# Designing a nanobody against a wheat Clp ATPase domain

The target is a Clp ATPase C-terminal domain-containing protein from wheat (Triticum), possibly just one domain of it. The site spans several strands and the neighboring loops and helices.

Target sequence: MLTNGKGRTIDFKNAIIIMTSNLGSKYLTTIMTGEKPLEVARNLVMEKVQKFFKPELLNMISEIVIFESLSYEQMKEVAKLQIKNVVARVANKGISMSTTDALLDVIMSESHNPMYGARPIRRWVERNVITMLSEMLVKGEAGEGSTIFIDATHDKKGLKYEVVKMPVLDFSSA

Starting nanobody sequence: QVQLVESGGGLVQAEGSLRLSCLVSGDTFSTGLLGWYRQAPGKQREFVARITPNGITNYADSVRGRFTISKDNSKKTLYLQMGSLQPEDTAVYYCRLTRFDKYWGQGTQVTVSS

Co-folded model of the target and the binder:
Amino acid sequence: MLTNGKGRTIDFKNAIIIMTSNLGSKYLTTIMTGEKPLEVARNLVMEKVQKFFKPELLNMISEIVIFESLSYEQMKEVAKLQIKNVVARVANKGISMSTTDALLDVIMSESHNPMYGARPIRRWVERNVITMLSEMLVKGEAGEGSTIFIDATHDKKGLKYEVVKMPVLDFSSA
Amino acid sequence: QVQLVESGGGLVQAEGSLRLSCLVSGDTFSTGLLGWYRQAPGKQREFVARITPNGITNYADSVRGRFTISKDNSKKTLYLQMGSLQPEDTAVYYCRLTRFDKYWGQGTQVTVSS
């Protein structure tokens, strides 16, 4: 029950109130590296929570849920899934797409940040892969029967690609 | 370094069958676009069949229904099963891999006698 400054009482007993925070998230990254057991990292997070919030607020909270960060390997699997989804989408247009493990390494090195979960990976794939594919389709550089190769550049910081269209069966005037 | 070695060519009678193989060295087999081309004497090299990294196949009209392209990723080998062979199929058959660069084999002679 909360009361506003005008003496009116507001009843919240039929409401679910959810608050989110990244407070103490640096302690959770130690779980990803194996430096600390889960219980030790959780206790450090709880200490930070207790220092940051007033006791009155903490007593009103029904549940505190601590979300663990995804490991590097789990995030690499997210990158694989993002690429797999892109492959499937262009396959629906009759386009074959082939990628390499080096592409995944570029995605991880350019976008992975344990503080921000999977979002930087999804954003990087959208900016660098999906946008490129969309431009190819709009310009007519790729279409049904095309095969697209995507790989890392030599410096491992970007992408290179090639589009091979369906072979023309008549190599003369036709 | 990518090398392609064809085998399985030879002399066969009309209506016969032959299976060509192409062994590919290197690590680009499963991710490359693989195909067969042929060149008859006095003619330009022509497309026969291809298979994409995802397994989608395409054939020239002249061979559709008679030839089958396939691959075995574990053996790094591309195949062309040729059936109902005719004298017009007489040519040197070449294996090709495309992945940023284009790679050709040395070719294998197929001769179909009447």

Numbering runs sequentially along each chain and follows no antibody scheme. All structures and outcomes are computed, and none has been confirmed by experiment. Each trial makes mutations in the binder and is compared with the template, the best design so far.

## Around the target's Phe149 and Met166

What happens when Gly32Phe in CDR1 is paired with Arg50Ile in CDR2? Predicted binding is far weaker, and the template stays. Binder Gly32 only grazes target Phe149, while binder Arg50 hydrogen-bonds to the target's Gly145 backbone and lies against Met166 and Pro167. The variant has no reliable placement. Phenylalanine may crowd the interface and isoleucine cannot make that bond, but either mutation could be responsible.

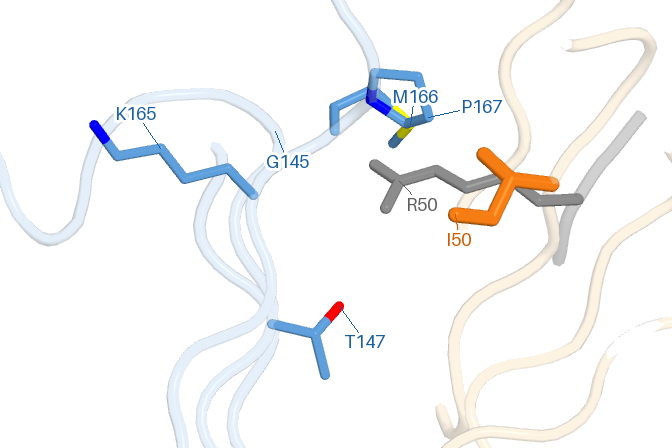
Arg50Ile near target Gly145, Met166 and Pro167, with the old side chain gray, the new one orange and target residues blue. Throughout, dashed lines are the polar contacts of just the one model drawn; the text follows the consensus of the predictions, so the two can differ.

How does Gly32Ala fare with Thr98His in CDR3? The pair is predicted to improve binding and becomes the template. Binder Ala32 still only brushes target Phe149. Binder Thr98 hardly reached the target, whereas histidine rests against target Glu162 and Val164 and hydrogen-bonds to Glu162. A longer, polar ring plausibly suits this mix of acidic and nonpolar neighbors, though alanine may contribute too.

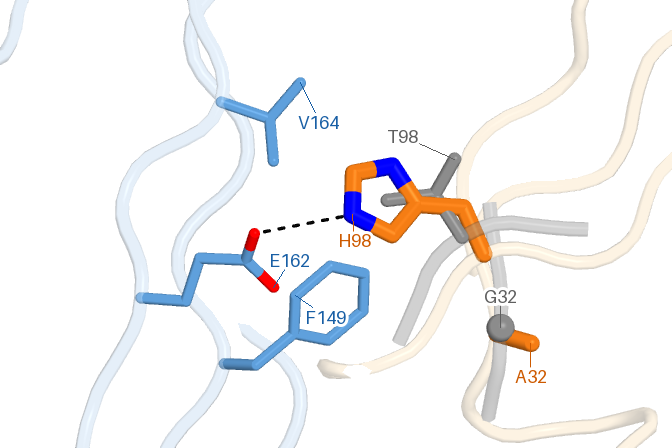
Thr98His and Gly32Ala with target Phe149, Glu162 and Val164.

What do Thr31Ile in CDR1 and Pro53Arg in CDR2 do? This variant underperforms in silico and is dropped. Binder residue 31 keeps its backbone hydrogen bond to target Ser98, and arginine leans on that serine as proline did. The contacts do not explain the loss.

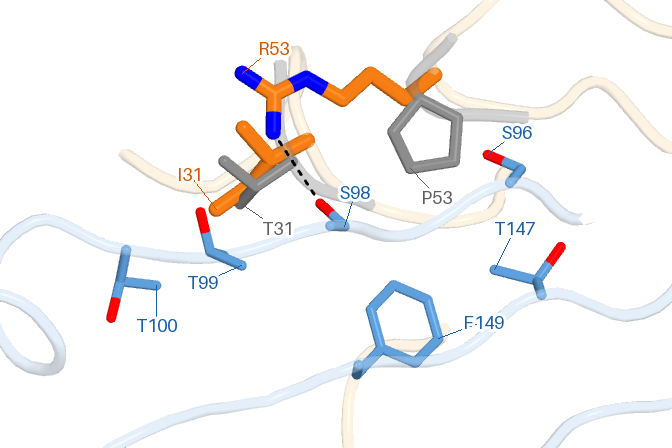
Thr31Ile and Pro53Arg near target Ser96, Ser98 and Thr147.

What about Leu33Arg in CDR1 with Asn58Ser in CDR2? The variant is predicted to bind much more weakly, so neither mutation is kept. Binder Leu33 sits on target Phe149 and Val164, and binder Asn58 touches target Met166. No dependable complex emerges after the change. A charge on that nonpolar patch is a likely cause, although the serine is not tested separately.

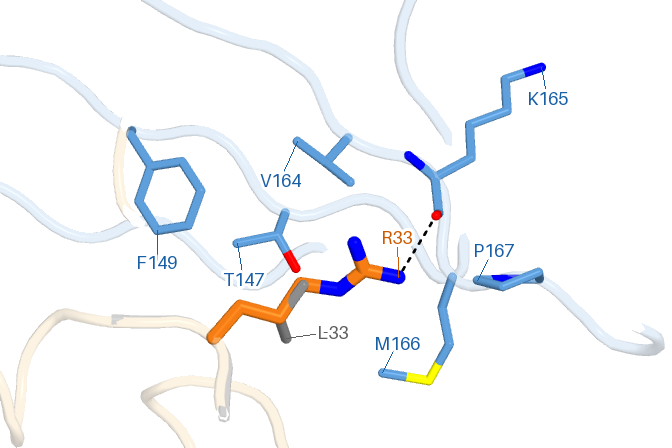
Leu33Arg beside target Thr147, Phe149 and Val164.

## The target's strands and its Ser96 loop

How does the template respond to Tyr59Ile in CDR2 and Phe100Tyr in CDR3? Predicted binding is weaker, and the template is unchanged. Binder position 59 makes no lasting contact in either form. Binder Tyr100 keeps phenylalanine's contacts with target Phe149, Asp151 and Lys160 to Glu162, and adds hydrogen bonds to the Phe149 and Lys160 backbones. However, binder Leu33 loses target Phe149, and binder His98 stops packing against target Glu162. New bonds may come at the expense of a neighbor's fit.

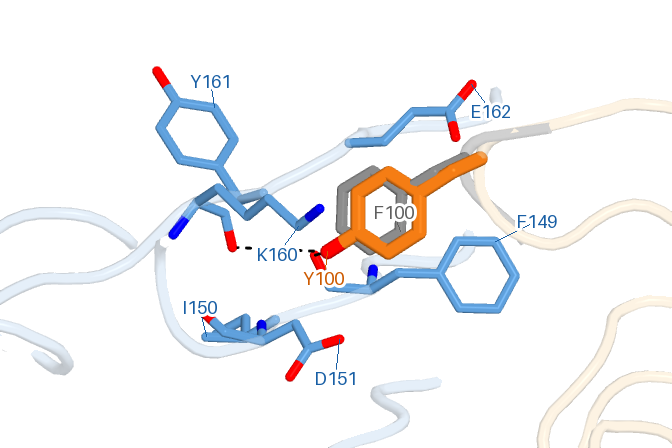
Phe100Tyr among target Phe149, Asp151, Lys160, Tyr161 and Glu162.

What comes of Asn54Asp and Ile56Arg, both in CDR2? The variant is predicted to bind more tightly and takes over as the template. Binder Asp54 keeps the hydrogen bond to target Ser96 and now also packs against it. Binder Ile56 had no stable contact, but arginine reaches the target, lying along Gly94 and hydrogen-bonding to the Ala91 backbone. Its long side chain is well suited to donating bonds to exposed carbonyls, though the gain belongs to the pair.

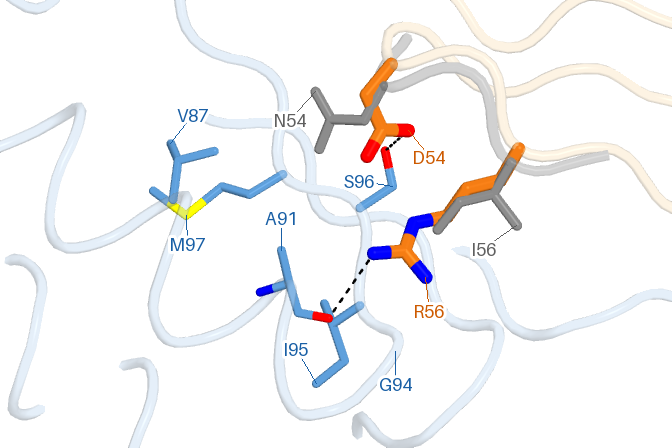
Asn54Asp and Ile56Arg with target Ala91, Gly94 and Ser96.

What if Thr31Ser, Asp54Val and Arg99Lys, one in each CDR, arrive together? They are predicted to impair binding severely and are discarded. Binder Ser31 retains the backbone bond to target Ser98, but valine cannot bond to the Ser96 hydroxyl. Binder Lys99 stays on target Phe149 without arginine's salt bridge to Asp151. Binder Arg56 also trades its bond to target Ala91 for a salt bridge with Glu144. The lost polar contacts probably outweigh that addition.

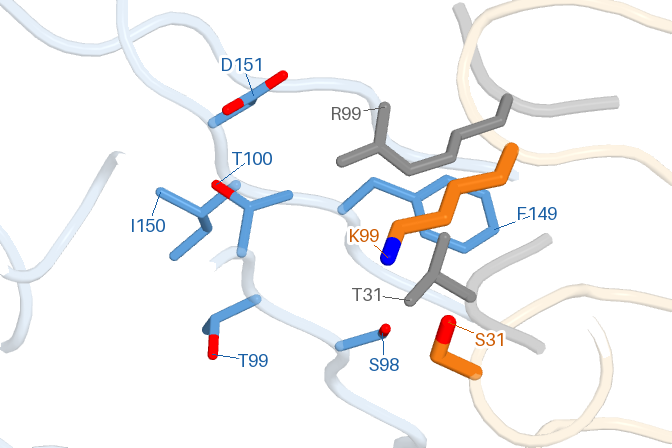
Arg99Lys and Thr31Ser near target Ser98, Phe149 and Asp151.

## The binder's loops around the target's Asp151 and Gly94

How do Leu33Ile, Asn58Tyr and Arg99Tyr perform? The combination outperforms the template in silico and replaces it. Binder Leu33 was by now touching only target Val164, whereas isoleucine spans Thr147, Phe149 and Val164. Binder Tyr99 lies against target Phe149 and Asp151, with a hydrogen bond to Asp151 in place of the salt bridge. Binder position 58 stays marginal, and binder Arg50 loses its bond to target Gly145. Fuller coverage of the strands may explain the gain, but no mutation is isolated.

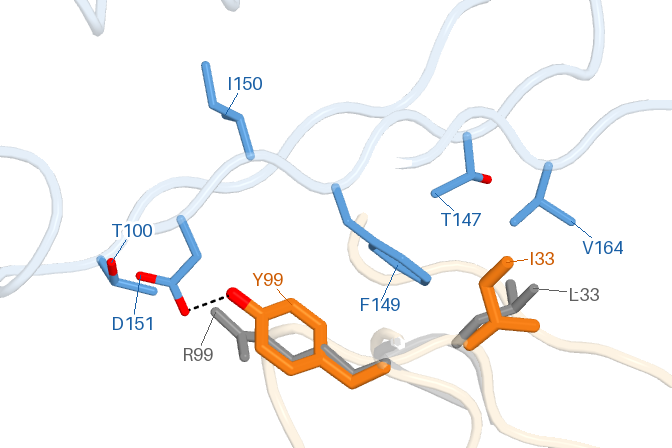
Arg99Tyr and Leu33Ile with target Thr147, Phe149, Asp151 and Val164.

What is the effect of Arg56Gln with Tyr99Ser? Predicted binding is much weaker, so the template stands. Binder Arg56 bonds to the backbones of target Ala91 and Gly94, and binder Tyr99 covers target Phe149 and Asp151. The variant cannot be placed with confidence. Both replacements are polar but shorter, and may fall short of those partners.

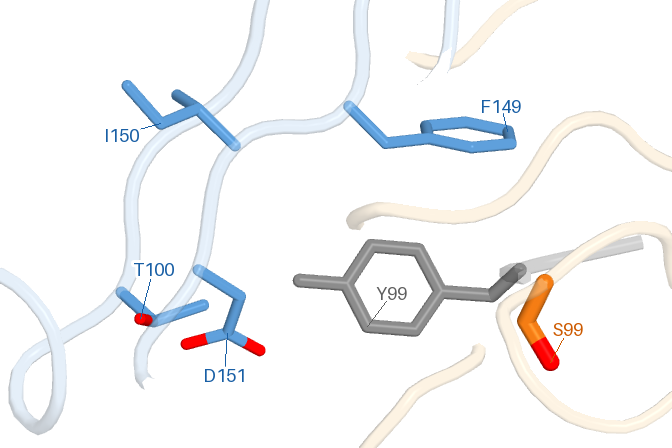
Tyr99Ser near target Phe149 and Asp151, with the variant laid onto the template's pose.

Where do His98Tyr and Tyr99Arg lead? The variant underperforms by a wide margin in silico and is set aside. Binder Tyr98 keeps the hydrogen bond to target Glu162 and extends its packing to Leu169. Binder Arg99 restores the salt bridge to target Asp151 but no longer packs against it, and binder Arg56 stops resting on target Gly94. These contacts do not account for so large a drop.

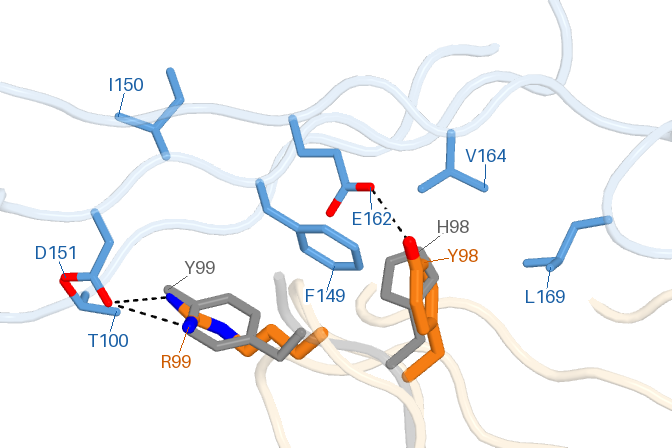
His98Tyr and Tyr99Arg near target Phe149, Asp151, Glu162 and Leu169.

How does Tyr99Arg do alongside Ile33Leu and Tyr58Asp? The set is predicted to impair binding and is not carried forward. Binder Arg99 again forms the salt bridge, and binder position 58 remains at the fringe. Binder Leu33 and Pro53 both miss target Thr147, and binder His98 leaves target Phe149. Binder Arg50 regains its bond to target Gly145, but that apparently cannot offset the thinner packing.

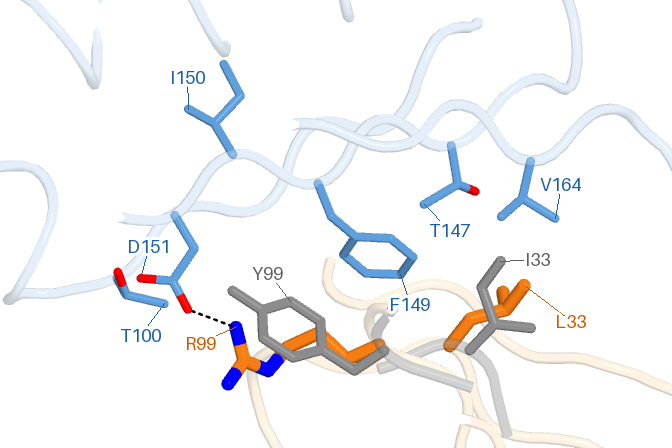
Tyr99Arg and Ile33Leu with target Thr147, Phe149, Asp151 and Val164.

What follows from Arg56Tyr, His98Trp and Phe100Asn? The variant is predicted to bind far more weakly, and the template is retained. With no credible complex, the reasons are inferred. Tyrosine may not reproduce binder Arg56's backbone bonds, tryptophan may be too bulky beside target Glu162, and asparagine lacks the ring with which binder Phe100 spans the target's strands.

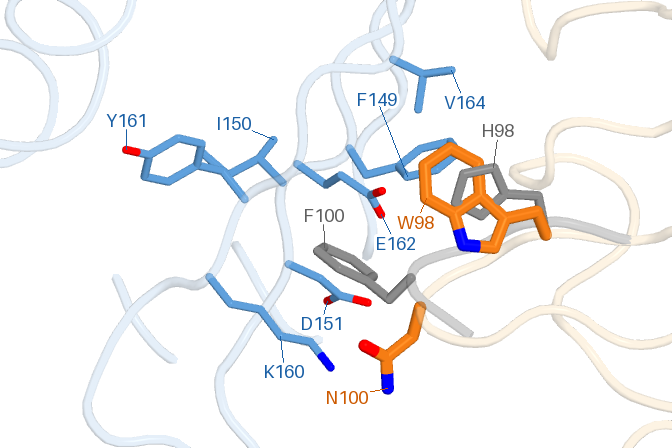
Phe100Asn and His98Trp near target Phe149, Tyr161 and Glu162, with the variant laid onto the template's pose.

What if Ile33Leu and Tyr99Arg are joined by Arg56Ile? Predicted binding is weaker, and these mutations are also dropped. Binder Ile56 loses hold of target Ala91 and Gly94. As before, binder Arg99 pairs with target Asp151, while binder Leu33 and Pro53 give up target Thr147. The repeated pattern suggests that Ile33 and Tyr99 together fit the strands better.

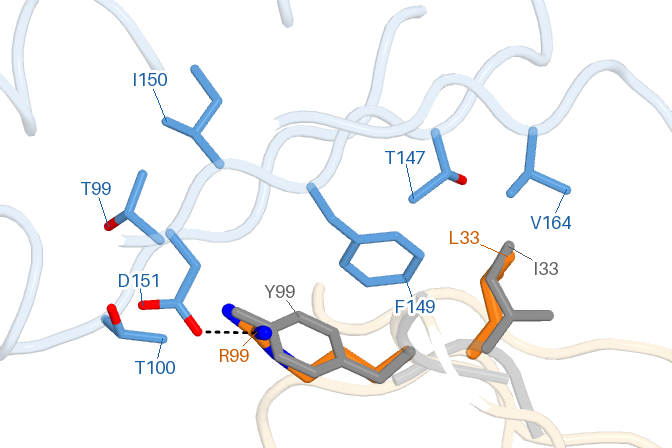
Tyr99Arg and Ile33Leu beside target Thr147, Phe149 and Asp151.

## The patch at the target's Val164

How does Ile33Tyr fare with Arg96Lys in CDR3? The pair is predicted to impair binding greatly, leaving the template in place. Binder Ile33 fits against target Thr147, Phe149 and Val164, and binder Arg96 forms a salt bridge with target Asp170. The variant finds no convincing position. Tyrosine may overfill the patch, or lysine may fail to match arginine's reach.

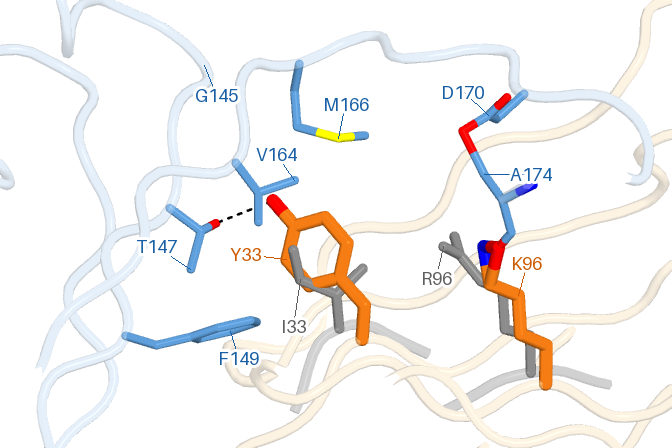
Ile33Tyr and Arg96Lys with target Thr147, Phe149, Val164 and Asp170.

What do Ile33Gly and Tyr99Ile bring? Predicted binding is far weaker, and neither is adopted. Again no trustworthy complex forms. Glycine removes the binder side chain that covers target Val164 and its neighbors, and isoleucine cannot replace binder Tyr99's hydrogen bond to target Asp151. Either loss could matter.

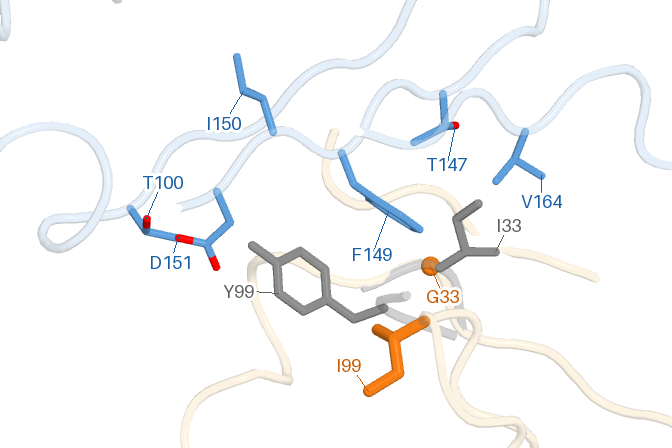
Tyr99Ile and Ile33Gly near target Phe149, Asp151 and Val164, with the variant laid onto the template's pose.

## The interface as a whole

The best design carries Gly32Ala, Leu33Ile, Asn54Asp, Ile56Arg, Asn58Tyr, Thr98His and Arg99Tyr. It far outperforms the starting nanobody in silico, and its predicted interface is moderately confident.

Final sequence: QVQLVESGGGLVQAEGSLRLSCLVSGDTFSTAILGWYRQAPGKQREFVARITPDGRTYYADSVRGRFTISKDNSKKTLYLQMGSLQPEDTAVYYCRLHYFDKYWGQGTQVTVSS

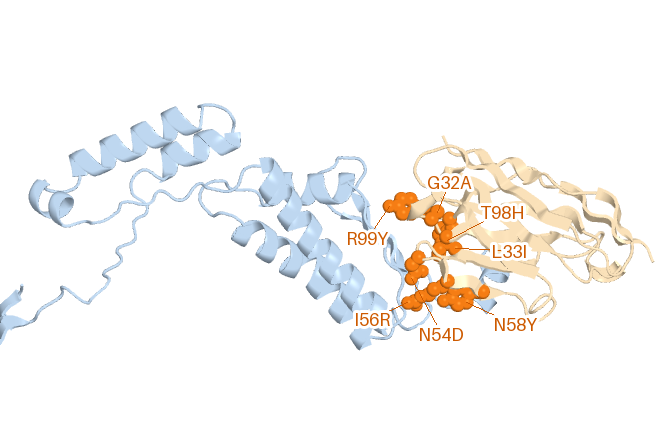
The final complex, with the target pale blue, the binder pale orange and side chains that differ from the start as orange spheres.

The predictions favor close packing around target Phe149. That means a medium, branched hydrophobic residue at binder position 33, preferably isoleucine, and rings along CDR3. There, binder His98 bonds to target Glu162, binder Tyr99 both covers and bonds to target Asp151, and binder Phe100 spans the strands.

At the edges, they favor polar partners: binder Asp54 for target Ser96, binder Arg56 for the target's Ala91 and Gly94 backbones, and binder Arg96 for target Asp170. Binder Thr31 and Pro53 complete the interface at target Ser98 and Thr147.

They disfavor designs with a charged, aromatic or absent side chain at binder position 33, a bulky residue at 32, larger rings at 98, or shorter side chains at 56, 99 and 100. Because mutations always came in groups, these preferences are inferences, and an added hydrogen bond or salt bridge is no guarantee of stronger predicted binding.